Q: How does a nanobody grip a mostly helical patch where greasy leucine, isoleucine and methionine side chains lie beside a glutamate and several asparagines? The target is an HPr domain-containing protein from Eubacteriales.

Target: MSEMMIKFQNPEEVLDFVNKVAKYPFNMDMKRGRFVVDAKSILGIMNLGFNNPIELKIYDEDCEELKQEISKYAAA

Starting nanobody: QVQLQESGGGLVQAGGSLRLSCAASGFTSSTGSMGWYRQAPGKEREFVAWILSSGNAYYADSVKGRFTISRDNAKNTVYLQMNSLKPEDTAVYYCARLDRRSGVFKLYWGQGTQVTVSS

Predicted complex (target, then binder):
Amino acid sequence: MSEMMIKFQNPEEVLDFVNKVAKYPFNMDMKRGRFVVDAKSILGIMNLGFNNPIELKIYDEDCEELKQEISKYAAA
Amino acid sequence: QVQLQESGGGLVQAGGSLRLSCAASGFTSSTGSMGWYRQAPGKEREFVAWILSSGNAYYADSVKGRFTISRDNAKNTVYLQMNSLKPEDTAVYYCARLDRRSGVFKLYWGQGTQVTVSS
């Protein structure tokens, strides 16, 4: 399992993110506080809100290509 | 045919108010989330406000406290109440809707309505 912190400013970024992660076969969850949603669920991610750090959990060790593709959404 | 139709734009003095409306038609779901972006001349389009079907609303920092987004799910319409308008709010305001088509979510755009705030 790999983790990274993600942040979105607006709905266009959420759409772009989901389109990228949906190309990969492995499972991914996004978590903010007590809320956990499927990272491939655009409606679920929208419910986590904008301008908040969100934890991305990637259930595969071979995910470096994905991490580079979504790196622009990485939060500090 | 899906369509988003904005209305309510116009010329207003600084400090004034306008209310924008966007009616959605041709979408098979009444539960799409909707919102507003704006584009000033020579600038990139920027996010303004978004409202989920649940009624949860989100705003860009530049408009928080001055703008309020709301929706009427029965009419498939979203509204943007713009108060305390500033010259920097001058832009074409675009309605946007996130909706599913052929298994894929897409962002749909209206034609835009001009808002001009004079000093």

A: It has to cover the nonpolar surface while leaving polar groups with partners or water. In the starting model, the binder's CDR2 lies over target Met46 through Phe50, and CDR3 meets target Leu15, Ile42 and Leu43. Framework Tyr37 and Arg45 pair with target Glu12. Numbering is sequential along each chain, not an antibody scheme. All structures and outcomes here are computed, not measured.

Q: Would you expect Leu107Ser, in CDR3, to help this binder engage the target?

A: No, it is expected to hinder engagement. Leu107 rests against target Glu12 and Leu15, and with serine the binder cannot be placed reliably. A small polar side chain probably leaves that surface poorly covered.

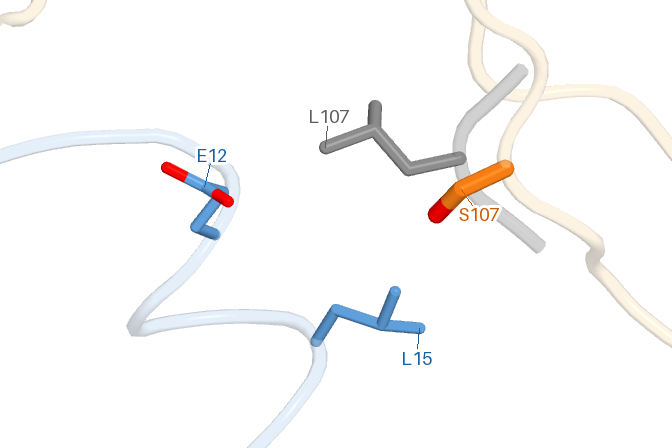
Leu107Ser, overlaid on the parent's pose, with the old side chain gray, the new one orange and target Glu12 and Leu15 blue. These views use one predicted model apiece and draw its polar contacts as dashes; the text goes by what most predictions agree on, which may be fewer bonds.

Q: Does Ser33Thr + Leu107Ile do anything to binding at all?

A: Yes, it weakens predicted binding, and no dependable arrangement emerges. Ser33, in CDR1, only grazes target Met46. Isoleucine keeps position 107 greasy but branches nearer the backbone, which may fit badly, though either mutation could be responsible.

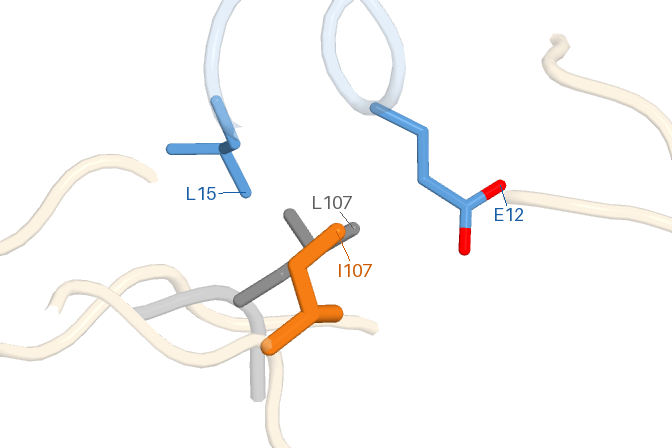
Leu107Ile beside target Glu12 and Leu15.

Q: Does Tyr58Arg + Phe105Met weaken binding?

A: Yes, it is predicted to. Tyr58 in CDR2 lies against target Gly49 and Phe50, and Phe105 in CDR3 against target Ile42 and Leu43. The variant's placement is uncertain, but removing both rings plausibly costs nonpolar contact.

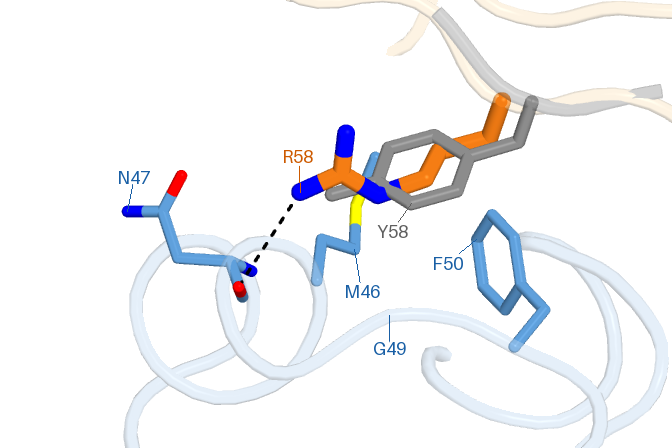
Tyr58Arg with target Met46, Asn47, Gly49 and Phe50.

Q: Tell me whether Thr31Asn + Leu52Gln affects how the binder binds the target.

A: It seems to: modelled binding weakens, with no settled position for the binder. Thr31 in CDR1 has no consistent target contact, whereas Leu52 in CDR2 covers target Met46 and Asn47, making its replacement the likelier cause.

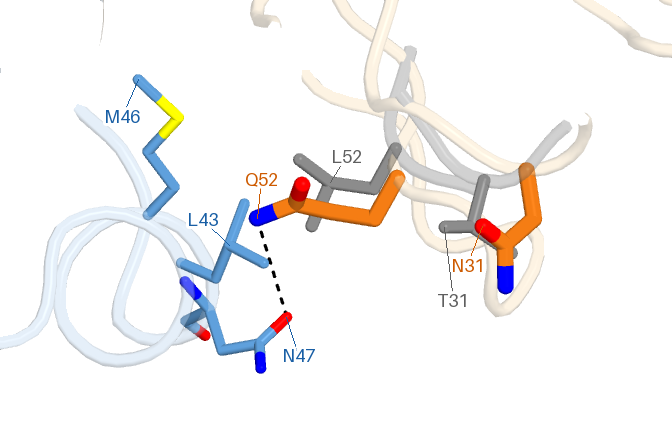
Leu52Gln and Thr31Asn with target Leu43, Met46 and Asn47.

Q: Would you expect Tyr58Lys to help?

A: No, the prediction is poorer engagement and an unreliable fit. A flexible, charged lysine probably substitutes badly for a ring beside target Phe50.

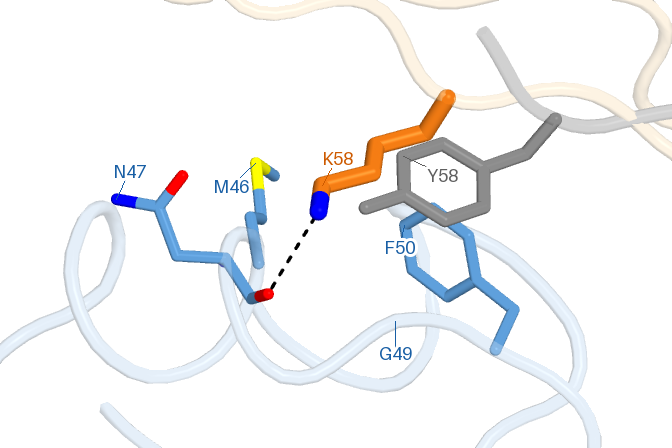
Tyr58Lys with target Met46, Asn47, Gly49 and Phe50.

Q: Does Leu52Gln alone do anything to binding?

A: Yes, it weakens computed binding even with Thr31 intact. The new contacts are unclear, but a polar amide presumably suits target Met46 less well than leucine's hydrocarbon does.

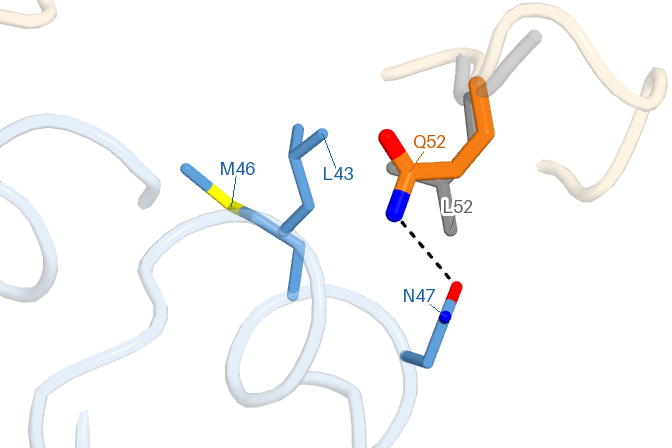
Leu52Gln near target Leu43, Met46 and Asn47.

Q: Does Phe105Trp weaken binding?

A: No, it is predicted to strengthen it. Tryptophan keeps phenylalanine's contacts with target Ile42 and Leu43, and its larger ring system may cover them more fully. This variant replaces the starting design as the parent sequence, against which a new trial is judged.

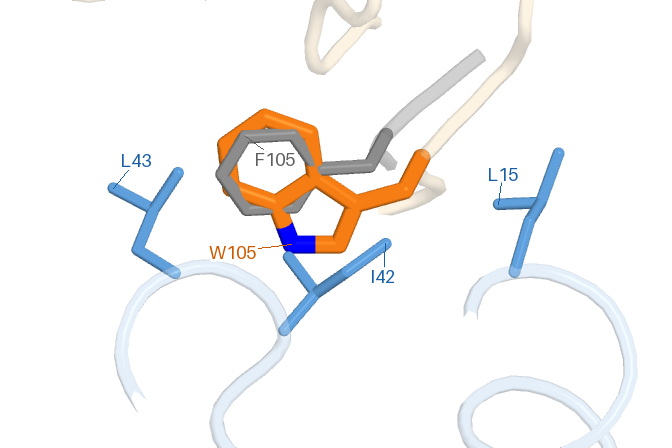
Phe105Trp with target Leu15, Ile42 and Leu43.

Q: Tell me whether Trp50Asn + Lys106Val affects binding.

A: It seems to: predicted binding weakens sharply, and the complex has no trustworthy geometry. Trp50 in CDR2 sits against target Pro11, while Lys106 in CDR3 merely brushes target Leu15. Aromatic rings pair well with proline, so losing tryptophan is a plausible cause, though this trial doesn't isolate it.

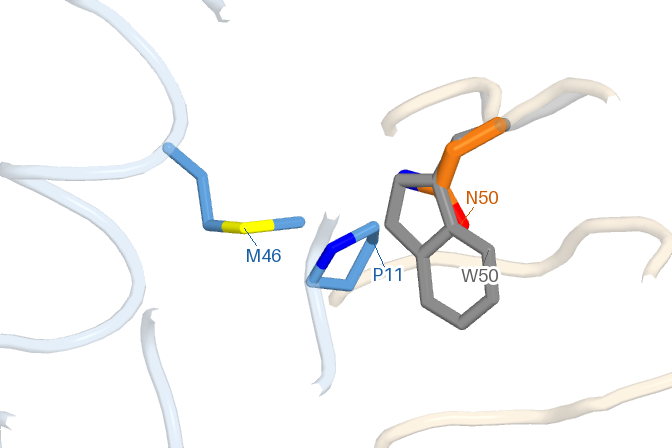
Trp50Asn beside target Pro11 and Met46.

Q: Would you expect Leu107Met to help the binder engage?

A: Yes, the models say it should. Leucine touches target Glu12 and Leu15, whereas methionine lies along Pro11 and Glu12. Binder Tyr58 also gains a hydrogen bond to the backbone of target Met46. An unbranched, flexible nonpolar chain may let the surfaces settle together better. The parent sequence takes on Met107.

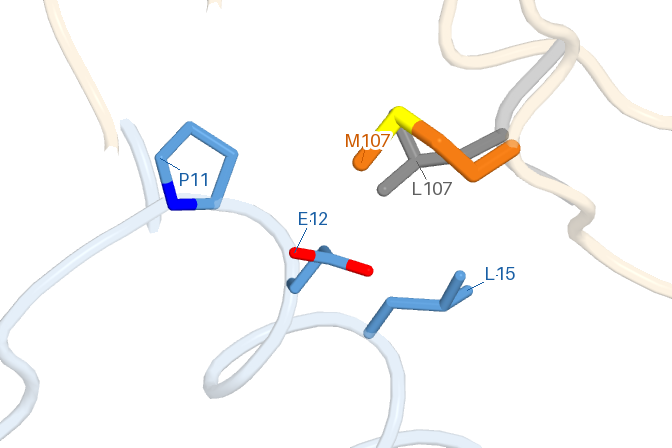
Leu107Met with target Pro11, Glu12 and Leu15.

Q: Does Val104Ile + Lys106Tyr, both in CDR3, do anything at all?

A: Yes, it strengthens predicted binding, and both mutations join the parent sequence. Before and after, position 104 only skims target Asn19 and position 106 target Leu15, so these contacts neither explain the gain nor assign it to one mutation.

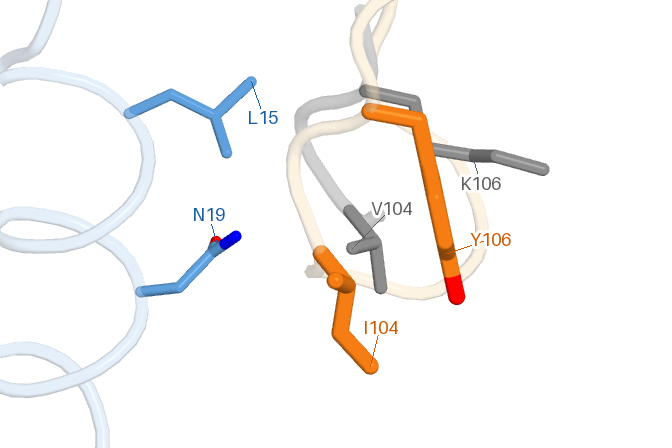
Val104Ile and Lys106Tyr near target Leu15 and Asn19.

Q: Does Tyr58Lys weaken binding in this new parent sequence?

A: Yes, greatly, according to the prediction. Lysine still reaches target Phe50 but loses Gly49 and the hydrogen bond to Met46. New contacts elsewhere, from binder Tyr37, Phe47 and Met107 to target Asn10, Phe50 and Leu15 respectively, evidently don't compensate.

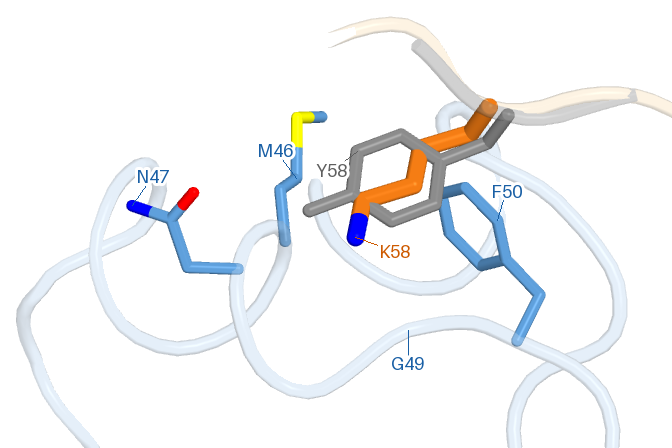
Tyr58Lys beside target Met46, Asn47, Gly49 and Phe50.

Q: Tell me whether Tyr58Gly affects binding.

A: It seems to: computed binding weakens. Glycine holds no lasting contact with the target, although binder Phe47 now meets target Phe50. The loss is smaller than with lysine, suggesting that a positive charge here costs more than a gap.

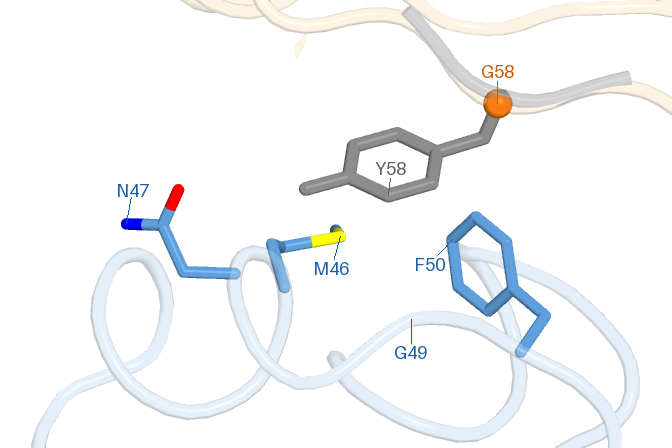
Tyr58Gly with target Met46, Asn47, Gly49 and Phe50.

Q: Would you expect Tyr58Lys + Asp99Glu to help?

A: No, it is expected to hinder engagement severely. Position 99, in CDR3, makes no regular target contact with either side chain. Lys58 touches target Asn47, Gly49 and Phe50, and hydrogen-bonds to the backbone of Asn47 instead of Met46. Those contacts may not repay the cost of drawing a charge away from water.

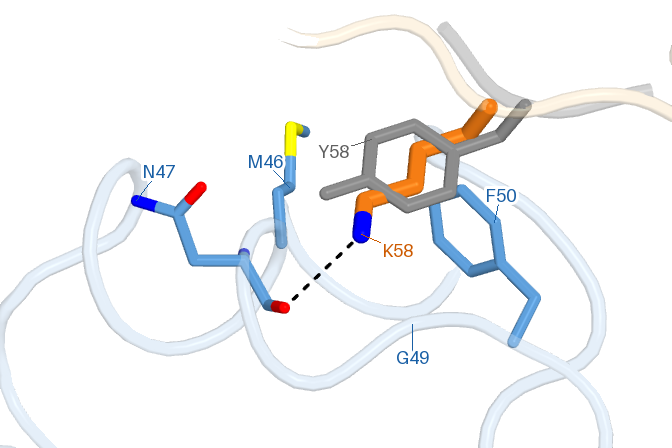
Tyr58Lys near target Met46, Asn47, Gly49 and Phe50.

Q: Does Ser54Asp, in CDR2, do anything to binding?

A: Not really, it's predicted to be neutral. Serine has no persistent target contact and aspartate just grazes target Asn47, so the position probably stays mostly in water. The parent sequence keeps serine.

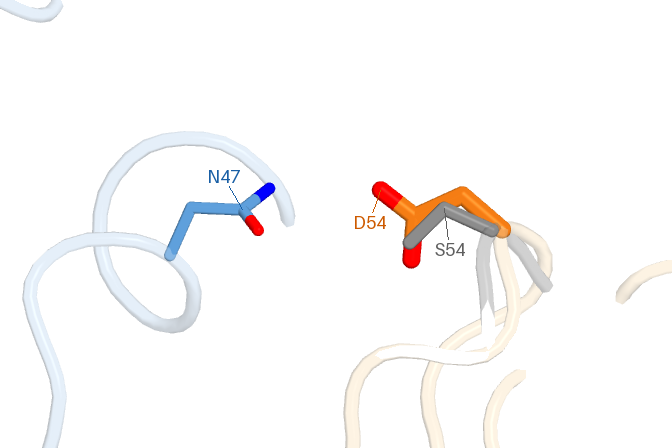
Ser54Asp beside target Asn47.

Q: Does Tyr106Asp weaken binding?

A: Yes, the predicted loss is large. Either residue makes only glancing contact with target Leu15, but other contacts change. Binder Trp105 trades target Leu15 for Leu43 and loses its backbone hydrogen bond to target Asn19. Binder Asn56 loses a hydrogen bond to target Asn47, while binder Tyr37 gains one to target Asn10. Aspartate may therefore act indirectly, by altering how CDR3 sits.

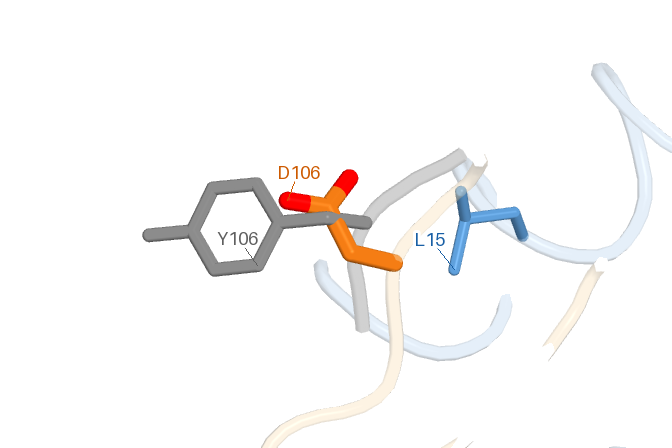
Tyr106Asp beside target Leu15.

Q: Tell me whether Tyr58Leu affects how the binder binds.

A: It doesn't appear to in the models, and the parent sequence keeps tyrosine. Leucine gives up the hydrogen bond and the contact with target Gly49 but nestles against target Met46 and Phe50, with binder Phe47 also reaching Phe50. Nonpolar bulk seems to matter more here than the hydroxyl or the ring.

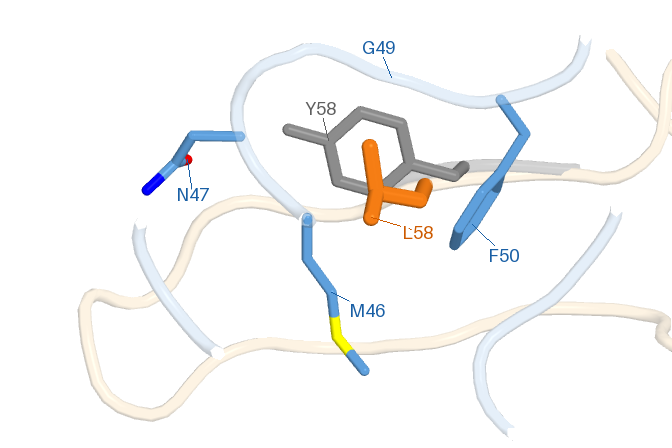
Tyr58Leu with target Met46, Asn47, Gly49 and Phe50.

Q: Which design comes out best overall?

A: The one carrying Val104Ile + Phe105Trp + Lys106Tyr + Leu107Met. Its predicted binding is far better than the starting nanobody's, with moderate confidence in the modelled interface.

Its sequence is: QVQLQESGGGLVQAGGSLRLSCAASGFTSSTGSMGWYRQAPGKEREFVAWILSSGNAYYADSVKGRFTISRDNAKNTVYLQMNSLKPEDTAVYYCARLDRRSGIWYMYWGQGTQVTVSS

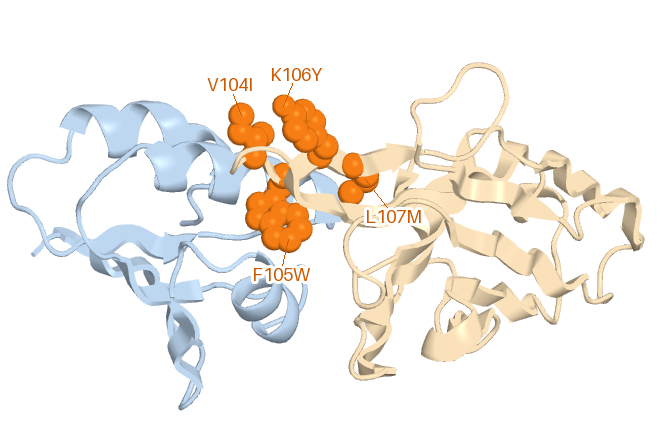
The whole final complex, with the target pale blue, the binder pale orange and the side chains that differ from the start as orange spheres.

Q: What does this target want from a binder?

A: The predictions favor broad nonpolar cover with polar partners alongside. In CDR3, that means a large aromatic at 105 over target Leu15 and Ile42, and flexible methionine at 107 along target Pro11 and Glu12. Ile104 and Tyr106 are favored as a pair, despite little direct contact. In CDR2, the models support keeping Trp50 against target Pro11, Leu52 against target Met46, and a bulky uncharged residue, tyrosine or leucine, at 58 beside target Phe50.

Other modelled contacts are untested by mutation. Framework Tyr37, Arg45 and Trp109 surround target Glu12, with the arginine forming a salt bridge. Binder Phe47 meets target Asn10 and Pro11, binder Asn56 hydrogen-bonds to target Asn47, and binder Leu98 covers target Leu15, Ile42 and Met46.

The predictions tolerate aspartate at peripheral position 54, but argue against glutamine at 52, serine at 107, glycine at 58 and, most strongly, lysine at 58 or aspartate at 106.